Student: The target is a STAS/SEC14 domain-containing protein from Cytophagales: MTKELINPFGRVYLSIKEDSQNRLIYVNWMGYLTEENVKTGAKAYTQALADAGYNCVLNDTRLIIGSWDHSMDWVINEWAPSAAKAGLKRFAMLANPESFGESSASTFLNQLKSFEAKSFDNLETAKKWLAAYSTVK

The starting design is a 71-residue minibinder: SKEEYKRLGNELVDLLLEARDKELIKEFEPIMKEVEAELKKYGEPSPEFREKIIKKWKKLAKKVRAVAAAQ

Here is the predicted structure of the unmutated complex.
Amino acid sequence: MTKELINPFGRVYLSIKEDSQNRLIYVNWMGYLTEENVKTGAKAYTQALADAGYNCVLNDTRLIIGSWDHSMDWVINEWAPSAAKAGLKRFAMLANPESFGESSASTFLNQLKSFEAKSFDNLETAKKWLAAYSTVK
Amino acid sequence: SKEEYKRLGNELVDLLLEARDKELIKEFEPIMKEVEAELKKYGEPSPEFREKIIKKWKKLAKKVRAVAAAQ
Repeated sequence: MTKELINPFGRVYLSIKEDSQNRLIYVNWMGYLTEENVKTGAKAYTQALADAGYNCVLNDTRLIIGSWDHSMDWVINEWAPSAAKAGLKRFAMLANPESFGESSASTFLNQLKSFEAKSFDNLETAKKWLAAYSTVK
Repeated sequence: SKEEYKRLGNELVDLLLEARDKELIKEFEPIMKEVEAELKKYGEPSPEFREKIIKKWKKLAKKVRAVAAAQ
């Protein structure tokens, strides 16, 4: 199942895909993200995680332009604890070192306490790390 | 117009992603902060606001295309 969230410009800013083969929710963010985009998107894919009964998210941030620091307090203090309660155990952040959102991603990973999270610059490596959780469980 | 506003905004995002120029992104971010503030305050941008943003976006798009052409 794939769900797309669309901004007022008619552009998809988040794609949410249930990957039943790997038992993960794959999310792909695109463009500049408002606070409303971040809140709506994070709530939507957390619900998808809970509905699927999965424990892993692959969070692709490579197509984000600009900072999402404006949402950092909410993401860390409100979203992350609620996502953990919904079943989130491992969160792979896919980011390039040269990505425009890299500063925000680094801040997130440094402050996060609610679940295990790791940054990757390669999709297949991120999938392998998430799969190790599913295999052990 | 509303259509031009939406088209230019979407086109600019694509251009910025292709150019991968961090300094041009720094020019784009303040414009998007203005857009976000307008949406929070009024729900939808006024025609006057849209025309202001269109002018800013046209200037930036010209810069981004010039950078891409030099690559």

How does it sit?

Tutor: All structures and binding changes here are computed predictions, not measurements. The binder's three helices lie mostly against target loops. Its Tyr5, Lys6 and Trp57 surround target Phe9, while Val13, Leu16, Leu17, Ile25 and Phe28 gather around target Ile65. Binder Asn10, Asp14, Glu29 and Glu36 add polar contacts.

Student: In helix 1, Lys6 touches target Phe9 and Asp14 forms a salt bridge with target Arg11. Would p.Lys6Arg + p.Asp14Pro change binding?

Tutor: Yes, it is predicted to weaken, with no reliable placement of the binder. Proline cannot keep the salt bridge and probably distorts the helix.

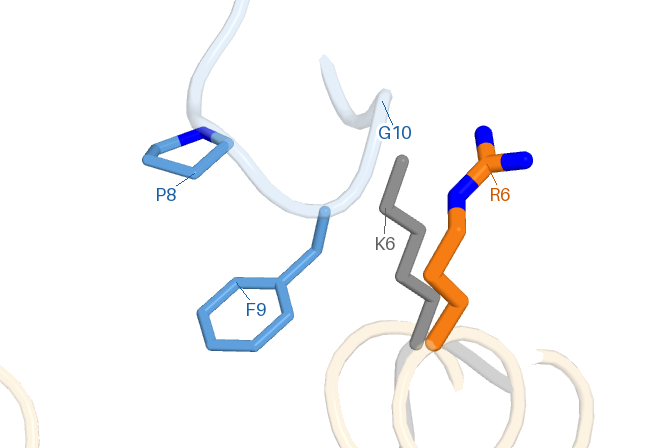
The p.Lys6Arg mutation, with the old side chain gray, the new one orange, and target Pro8, Phe9 and Gly10 blue. Throughout, dashed lines are the polar contacts of just the one model drawn; the text goes by what most predictions agree on, which may be fewer bonds.

Student: Does p.Asp14Glu + p.Ile25Asn make a better binder? Besides that bridge, it alters Ile25 in helix 2, which meets target Ile65 and Phe100.

Tutor: No, a worse one is predicted, and its pose is uncertain. Glutamate keeps the charge, so I suspect the polar asparagine in a greasy patch.

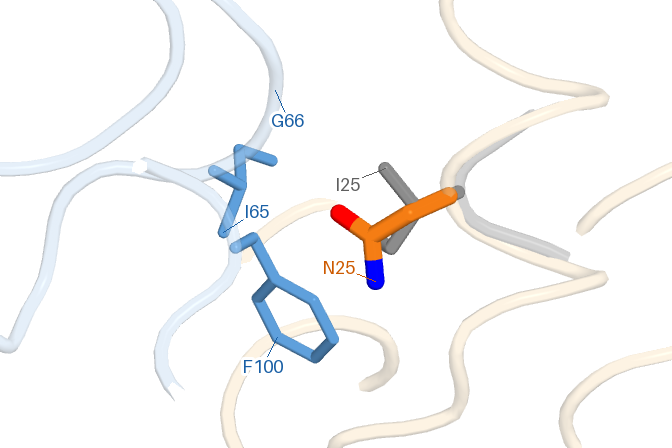
The p.Ile25Asn mutation overlaid on the baseline pose, with target Ile65, Gly66 and Phe100.

Student: Leu17 touches target Leu63 and Ile65, and Glu29 hydrogen-bonds to target Ser67's backbone. Weaker or stronger with p.Lys6Gln + p.Asp14Asn + p.Leu17Ile + p.Glu29Asp?

Tutor: Weaker, by prediction, with no clear docking. Asn14 lacks the bridging charge, and Asp29 may be too short to reach.

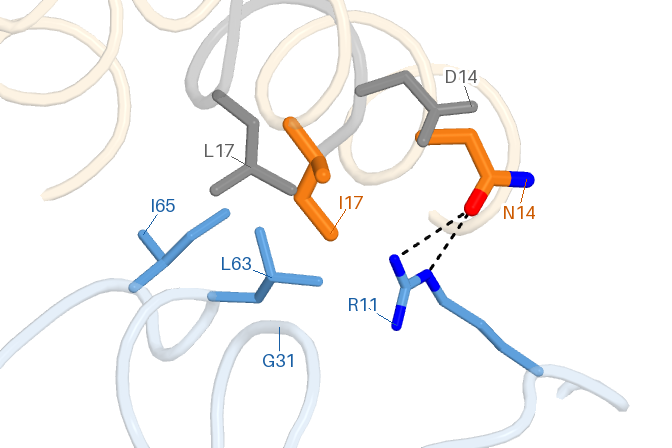
The p.Leu17Ile + p.Asp14Asn mutations near target Arg11, Leu63 and Ile65.

Student: Asn10 hydrogen-bonds to target Phe9's backbone and, through its own backbone, to target Arg11. Would p.Asn10Leu + p.Leu17Trp hurt the grip?

Tutor: Yes, predicted binding falls sharply, and no pose is convincing. Leucine's side chain cannot hydrogen-bond, and tryptophan may crowd target Leu63 and Ile65.

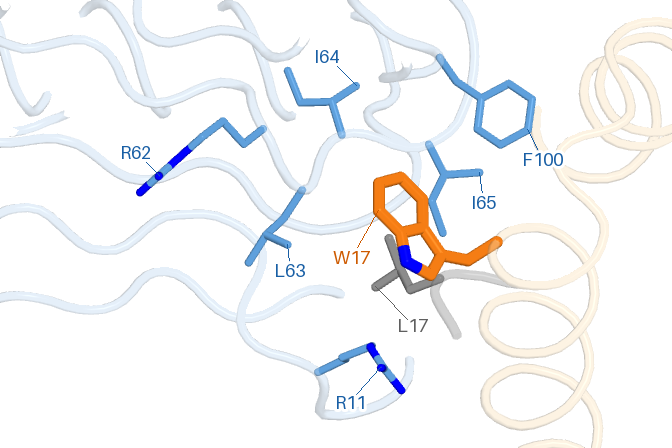
The p.Leu17Trp mutation near target Arg11, Leu63, Ile65 and Phe100.

Student: Leu16 and Phe28 both contact target Ile65, and Phe28 also meets target Tyr32. Would p.Leu16Lys + p.Phe28Leu bind differently from the baseline?

Tutor: Yes, far more weakly in the model, without a settled position. Adding charge and removing a ring probably spoils the hydrophobic cluster.

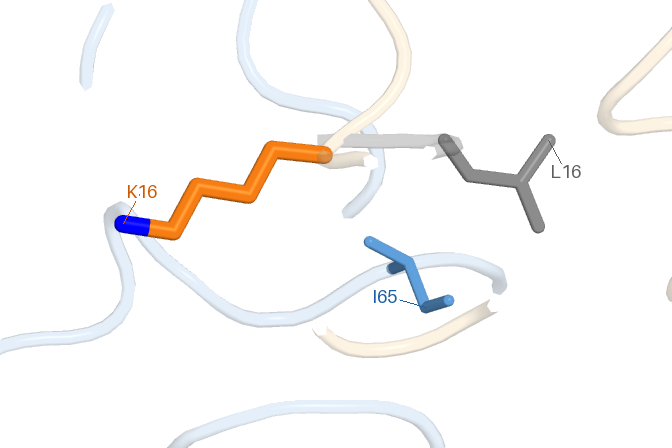
The p.Leu16Lys mutation overlaid on the baseline pose, with target Ile65.

Student: Loop residue Asp21 grazes target Phe100, and Trp57 in helix 3 rests on target Phe9. Does p.Asp21Leu + p.Trp57Phe improve the binder?

Tutor: Yes, it is predicted to, and this becomes the baseline. Leu21 still only grazes its neighbor, while Phe57 keeps target Phe9, now joined by binder Val35. The smaller ring may let the helices close in, though either mutation could contribute.

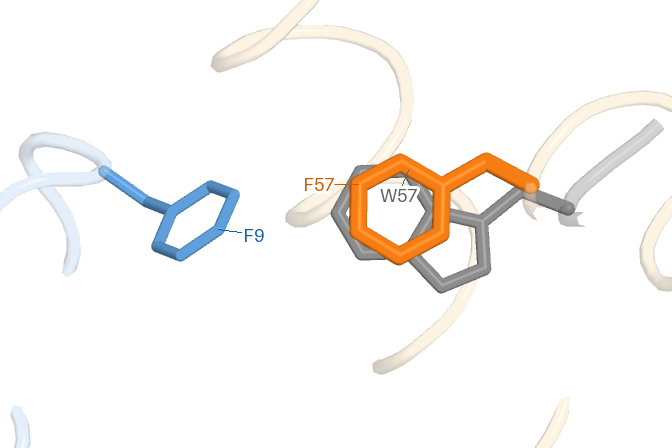
The p.Trp57Phe mutation beside target Phe9.

Student: Weaker or stronger with p.Leu17Glu + p.Phe28Ile, replacing two residues that lie against target Ile65?

Tutor: Much weaker, by prediction, with no dependable pose. Burying glutamate against hydrophobic side chains is probably costly, and isoleucine may not fill the ring's space.

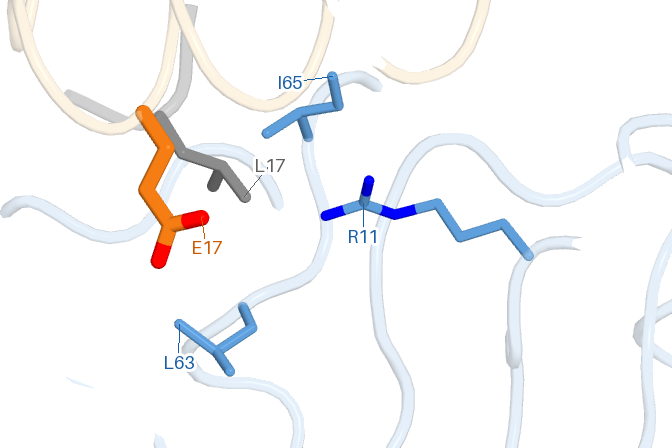
The p.Leu17Glu mutation overlaid on the baseline pose, with target Arg11, Leu63 and Ile65.

Student: In helix 1, Tyr5 leans on target Phe9, which Gly9 scarcely reaches. Would p.Tyr5Leu + p.Gly9Met hurt the grip?

Tutor: Yes, a large loss is predicted, leaving the placement unclear. Tyrosine's ring may be missed, or methionine may be too bulky.

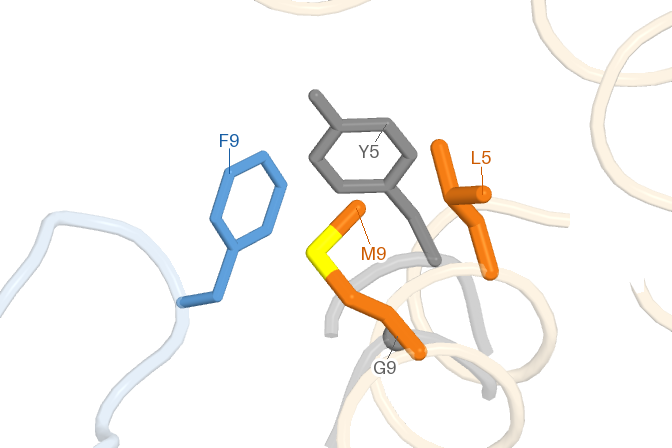
The p.Gly9Met + p.Tyr5Leu mutations around target Phe9.

Student: Would p.Gly9Asn + p.Glu44Pro change binding? It alters that same glycine and a loop residue with no steady target contact.

Tutor: Yes, predicted binding is far stronger, making this the baseline. Asn9 nestles against target Phe9. Binder Arg20 now hydrogen-bonds to target Arg62's backbone, Lys22 forms a salt bridge with target Glu102, and Glu29 meets target Tyr32, while Lys22 and Ile25 leave target Phe100. Asparagine may fill a gap and proline may stiffen the loop, but their effects cannot be separated.

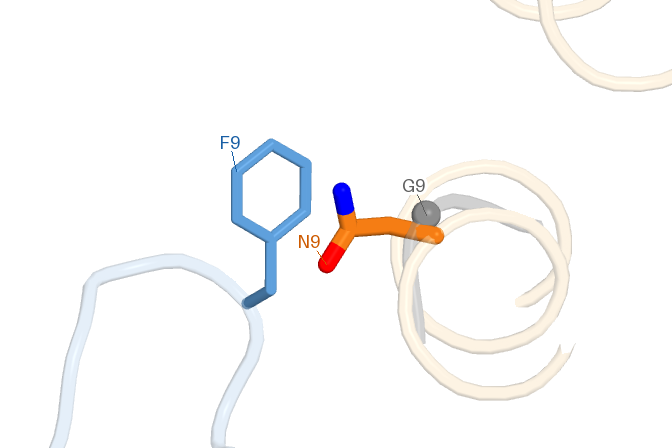
The p.Gly9Asn mutation beside target Phe9.

Student: Neither Lys2 nor Leu21 now holds a target contact. Does p.Lys2Glu + p.Leu21Asp make a better binder?

Tutor: No, a worse one in the model. Neither new residue engages the target, but Arg20 and Lys22 lose their polar links. Asp21, between them, may unsettle the loop.

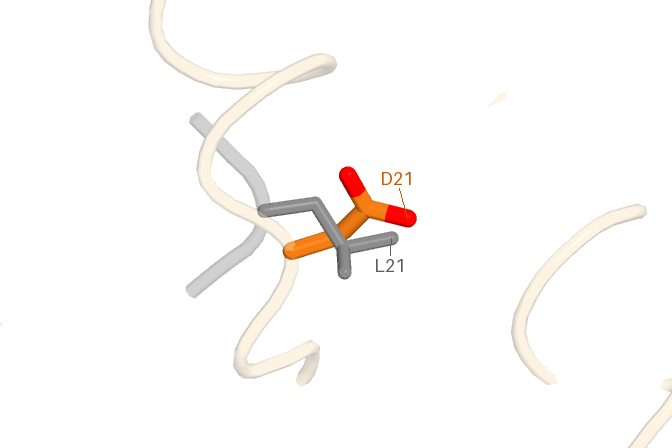
The p.Leu21Asp mutation, with no target residue close enough to draw.

Student: Asn9 and Phe57 touch target Phe9, Asp14 pairs with target Arg11, and Lys33 brushes target Tyr32. Weaker or stronger with p.Asn9Tyr + p.Asp14Glu + p.Lys33Gln + p.Phe57Met?

Tutor: Far weaker, as computed. Tyr9 reaches target Asn7, Phe9 and Arg11, and Glu14 keeps the bridge. But Met57 leaves target Phe9, and the backbone-mediated bonds of Asn10 and Arg20 disappear. Despite some new contacts elsewhere, bulky tyrosine may push helix 1 out of position.

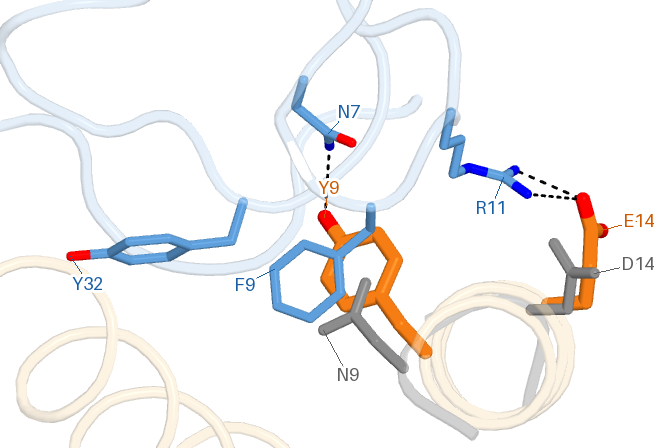
The p.Asn9Tyr + p.Asp14Glu mutations with target Asn7, Phe9, Arg11 and Tyr32.

Student: Lys41 in helix 2 and Ala61 in helix 3 lie off the interface. Would p.Lys41Arg + p.Ala61Ser hurt the grip?

Tutor: No, binding is expected to hold steady, and the baseline stays. Both remain uninvolved. Binder Glu29 slips off target Tyr32, apparently at little cost.

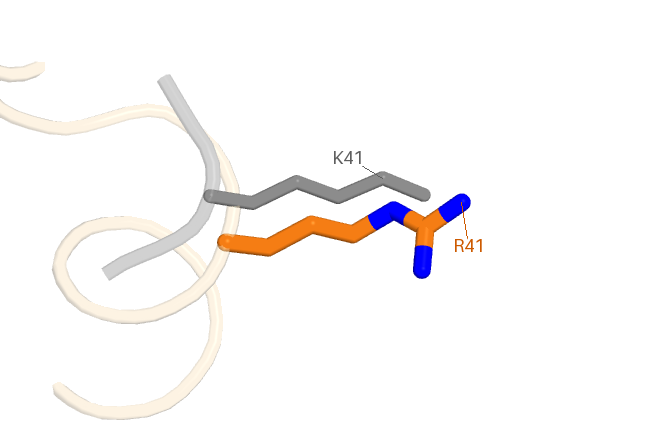
The p.Lys41Arg mutation, with no target residue nearby.

Student: Would p.Leu21Asp + p.Pro30Lys bind any differently? Neither Leu21 nor Pro30, in helix 2, steadily touches the target.

Tutor: Yes, far more weakly by prediction, with no trustworthy pose. Direct contacts don't explain it. Asp21 is again suspect, and replacing proline might reshape helix 2.

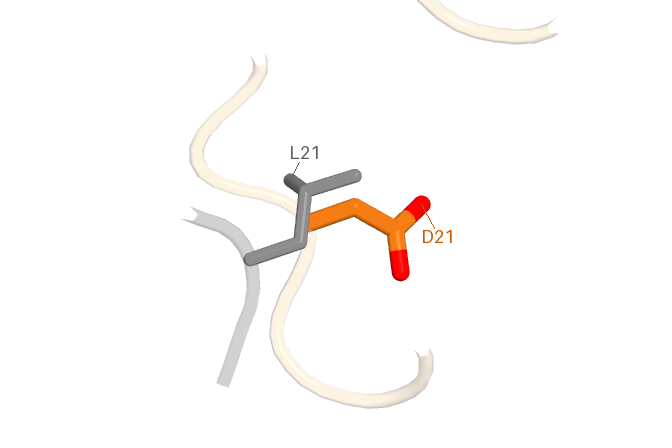
The p.Leu21Asp mutation, with no target residue in range.

Student: Does p.Arg50Gln + p.Ala61Ser, at two noncontacting positions in helix 3, improve the binder?

Tutor: No, it is predicted to be about the same and isn't kept. Neither new residue engages the target, and Glu29 again lets go of target Tyr32.

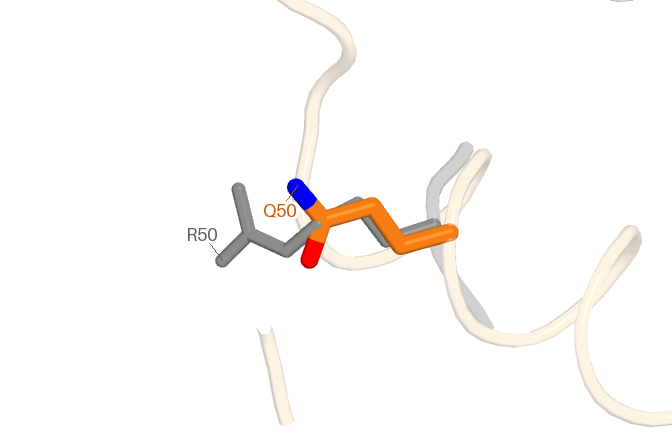
The p.Arg50Gln mutation, with no target residue nearby.

Student: Leu39 in helix 2 skims target Pro8, while Lys2, Arg50 and Ile53 have no lasting contacts. Weaker or stronger with p.Lys2Glu + p.Leu39Ala + p.Arg50Gln + p.Ile53Met?

Tutor: Stronger in the model, so all four enter the baseline. None holds the target, and Glu29 loses target Tyr32, so contacts don't explain the gain. Glu2's presence here does point to Asp21 as the problem when those two are paired.

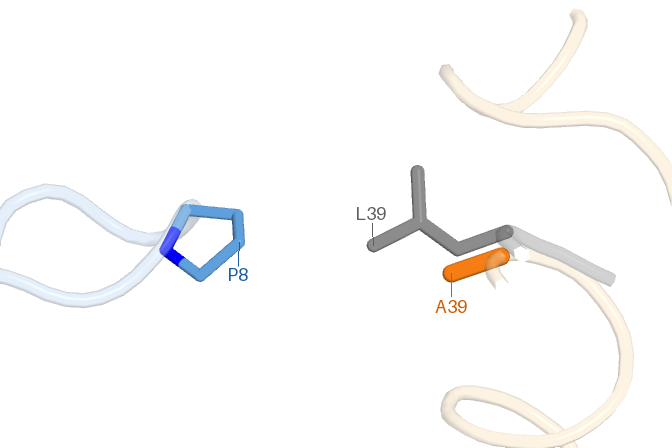
The p.Leu39Ala mutation near target Pro8.

Student: Along helix 2, Lys22 pairs with target Glu102, Ile25 and Phe28 cover target Ile65, and Glu29 meets target Gly66 and Ser67. Would p.Lys22Gln + p.Ile25Ala + p.Phe28His + p.Glu29Gln hurt the grip?

Tutor: Yes, predicted binding drops greatly. Gln22 trades the bridge for backbone bonds to target Glu98 and Phe100, and Gln29 retains target Ser67. But Ala25 and His28 hardly reach target Ile65, and Arg20 loses its bond. The new polar contacts probably cannot replace hydrophobic packing.

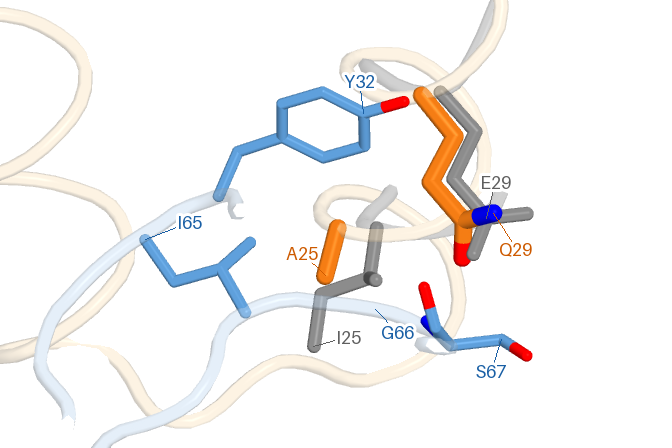
The p.Glu29Gln + p.Ile25Ala mutations with target Tyr32, Ile65, Gly66 and Ser67.

Student: Tyr5 rests on target Phe9, and Asn10 bonds to target Phe9 and Arg11. Would the p.Tyr5Leu + p.Asn10His mutant bind differently?

Tutor: Yes, much more weakly, as computed. Those contacts survive, so they don't explain it. Both mutants carrying Leu5 fare badly, suggesting the ring matters, though neither isolates it.

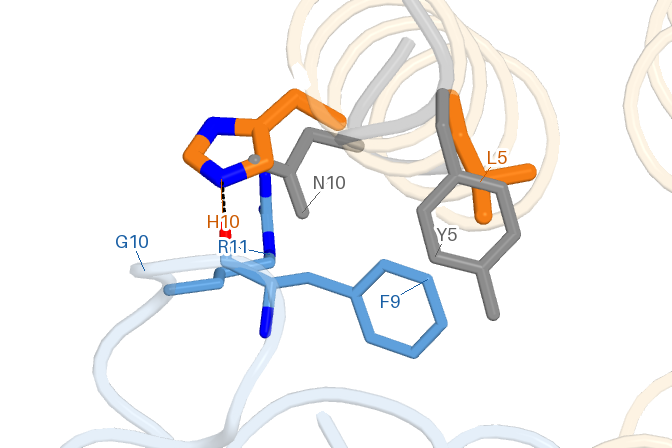
The p.Asn10His + p.Tyr5Leu mutations with target Phe9, Gly10 and Arg11.

Student: Lys6 flanks target Phe9, and Lys22 bridges to target Glu102. Does p.Lys6Pro + p.Lys22Leu make a better binder?

Tutor: No, a worse one is predicted. Pro6 still touches target Phe9, but Leu22 swaps the bridge for contact with target Phe100. Asn10's backbone bond to target Arg11 and Phe57's contact also vanish, perhaps because proline distorts helix 1.

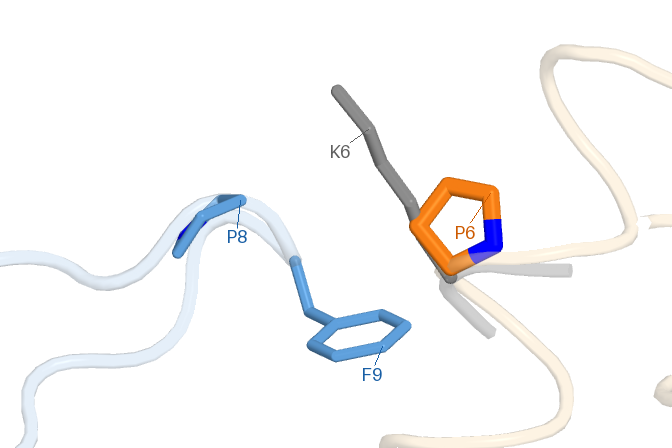
The p.Lys6Pro mutation beside target Pro8 and Phe9.

Student: Asp14, Leu17 and Glu29 hold target Arg11, Ile65 and Ser67 respectively, while Glu36 touches target Thr34 and bonds to target Glu35's backbone. Weaker or stronger with p.Asp14Tyr + p.Leu17Lys + p.Glu29Ala + p.Glu36Ala?

Tutor: Far weaker in the prediction, with no credible docking. Removing polar anchors while putting charge into the hydrophobic patch probably outweighs any relief of repulsion from target Glu35.

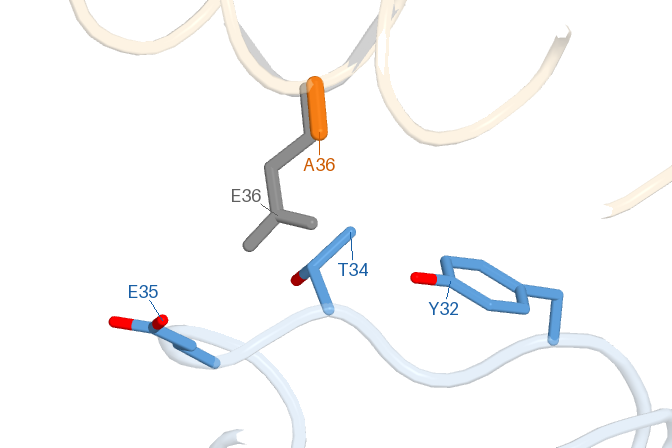
The p.Glu36Ala mutation overlaid on the baseline pose, with target Tyr32, Thr34 and Glu35.

Student: Which design is best overall?

Tutor: The one carrying p.Lys2Glu + p.Gly9Asn + p.Asp21Leu + p.Leu39Ala + p.Glu44Pro + p.Arg50Gln + p.Ile53Met + p.Trp57Phe. It is predicted to bind far better than the start, with a confidently modelled interface.

Its sequence is: SEEEYKRLNNELVDLLLEARLKELIKEFEPIMKEVEAEAKKYGPPSPEFQEKMIKKFKKLAKKVRAVAAAQ

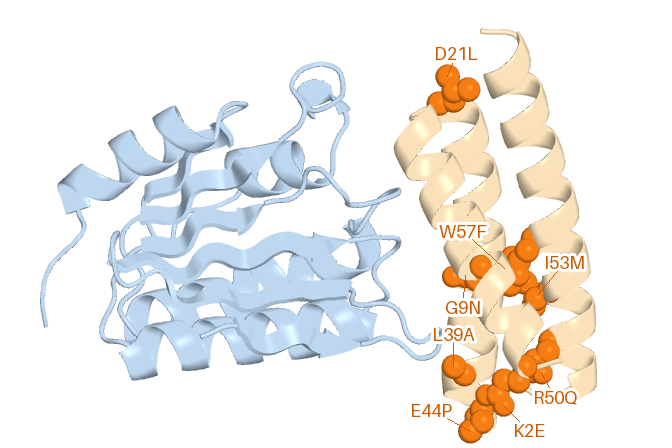
The final complex, with the target pale blue, the binder pale orange, and side chains that differ from the start as orange spheres.

Student: What does this target want from a binder?

Tutor: The predictions favor snug packing around two target residues, though grouped mutations leave each preference an inference. Target Phe9 takes binder Tyr5, Lys6, Asn9, Met32, Val35 and Phe57, suggesting rings at 5 and 57 and a modest side chain at 9. Target Ile65 takes hydrophobic Val13, Leu17, Ile25 and Phe28.

Around these, the predictions favor binder Asn10, Arg20, Glu29 and Glu36 hydrogen-bonding to the target's backbone, an acid at 14 facing target Arg11, and lysine at 22 facing target Glu102. The binder's loops appear to do well with Leu21 and Pro44, despite their lack of steady contact. The things to avoid in the binder appear to be polar, charged or ill-sized residues against target Ile65, bulk at 9, replacing Asn10, proline within helix 1, and aspartate at 21.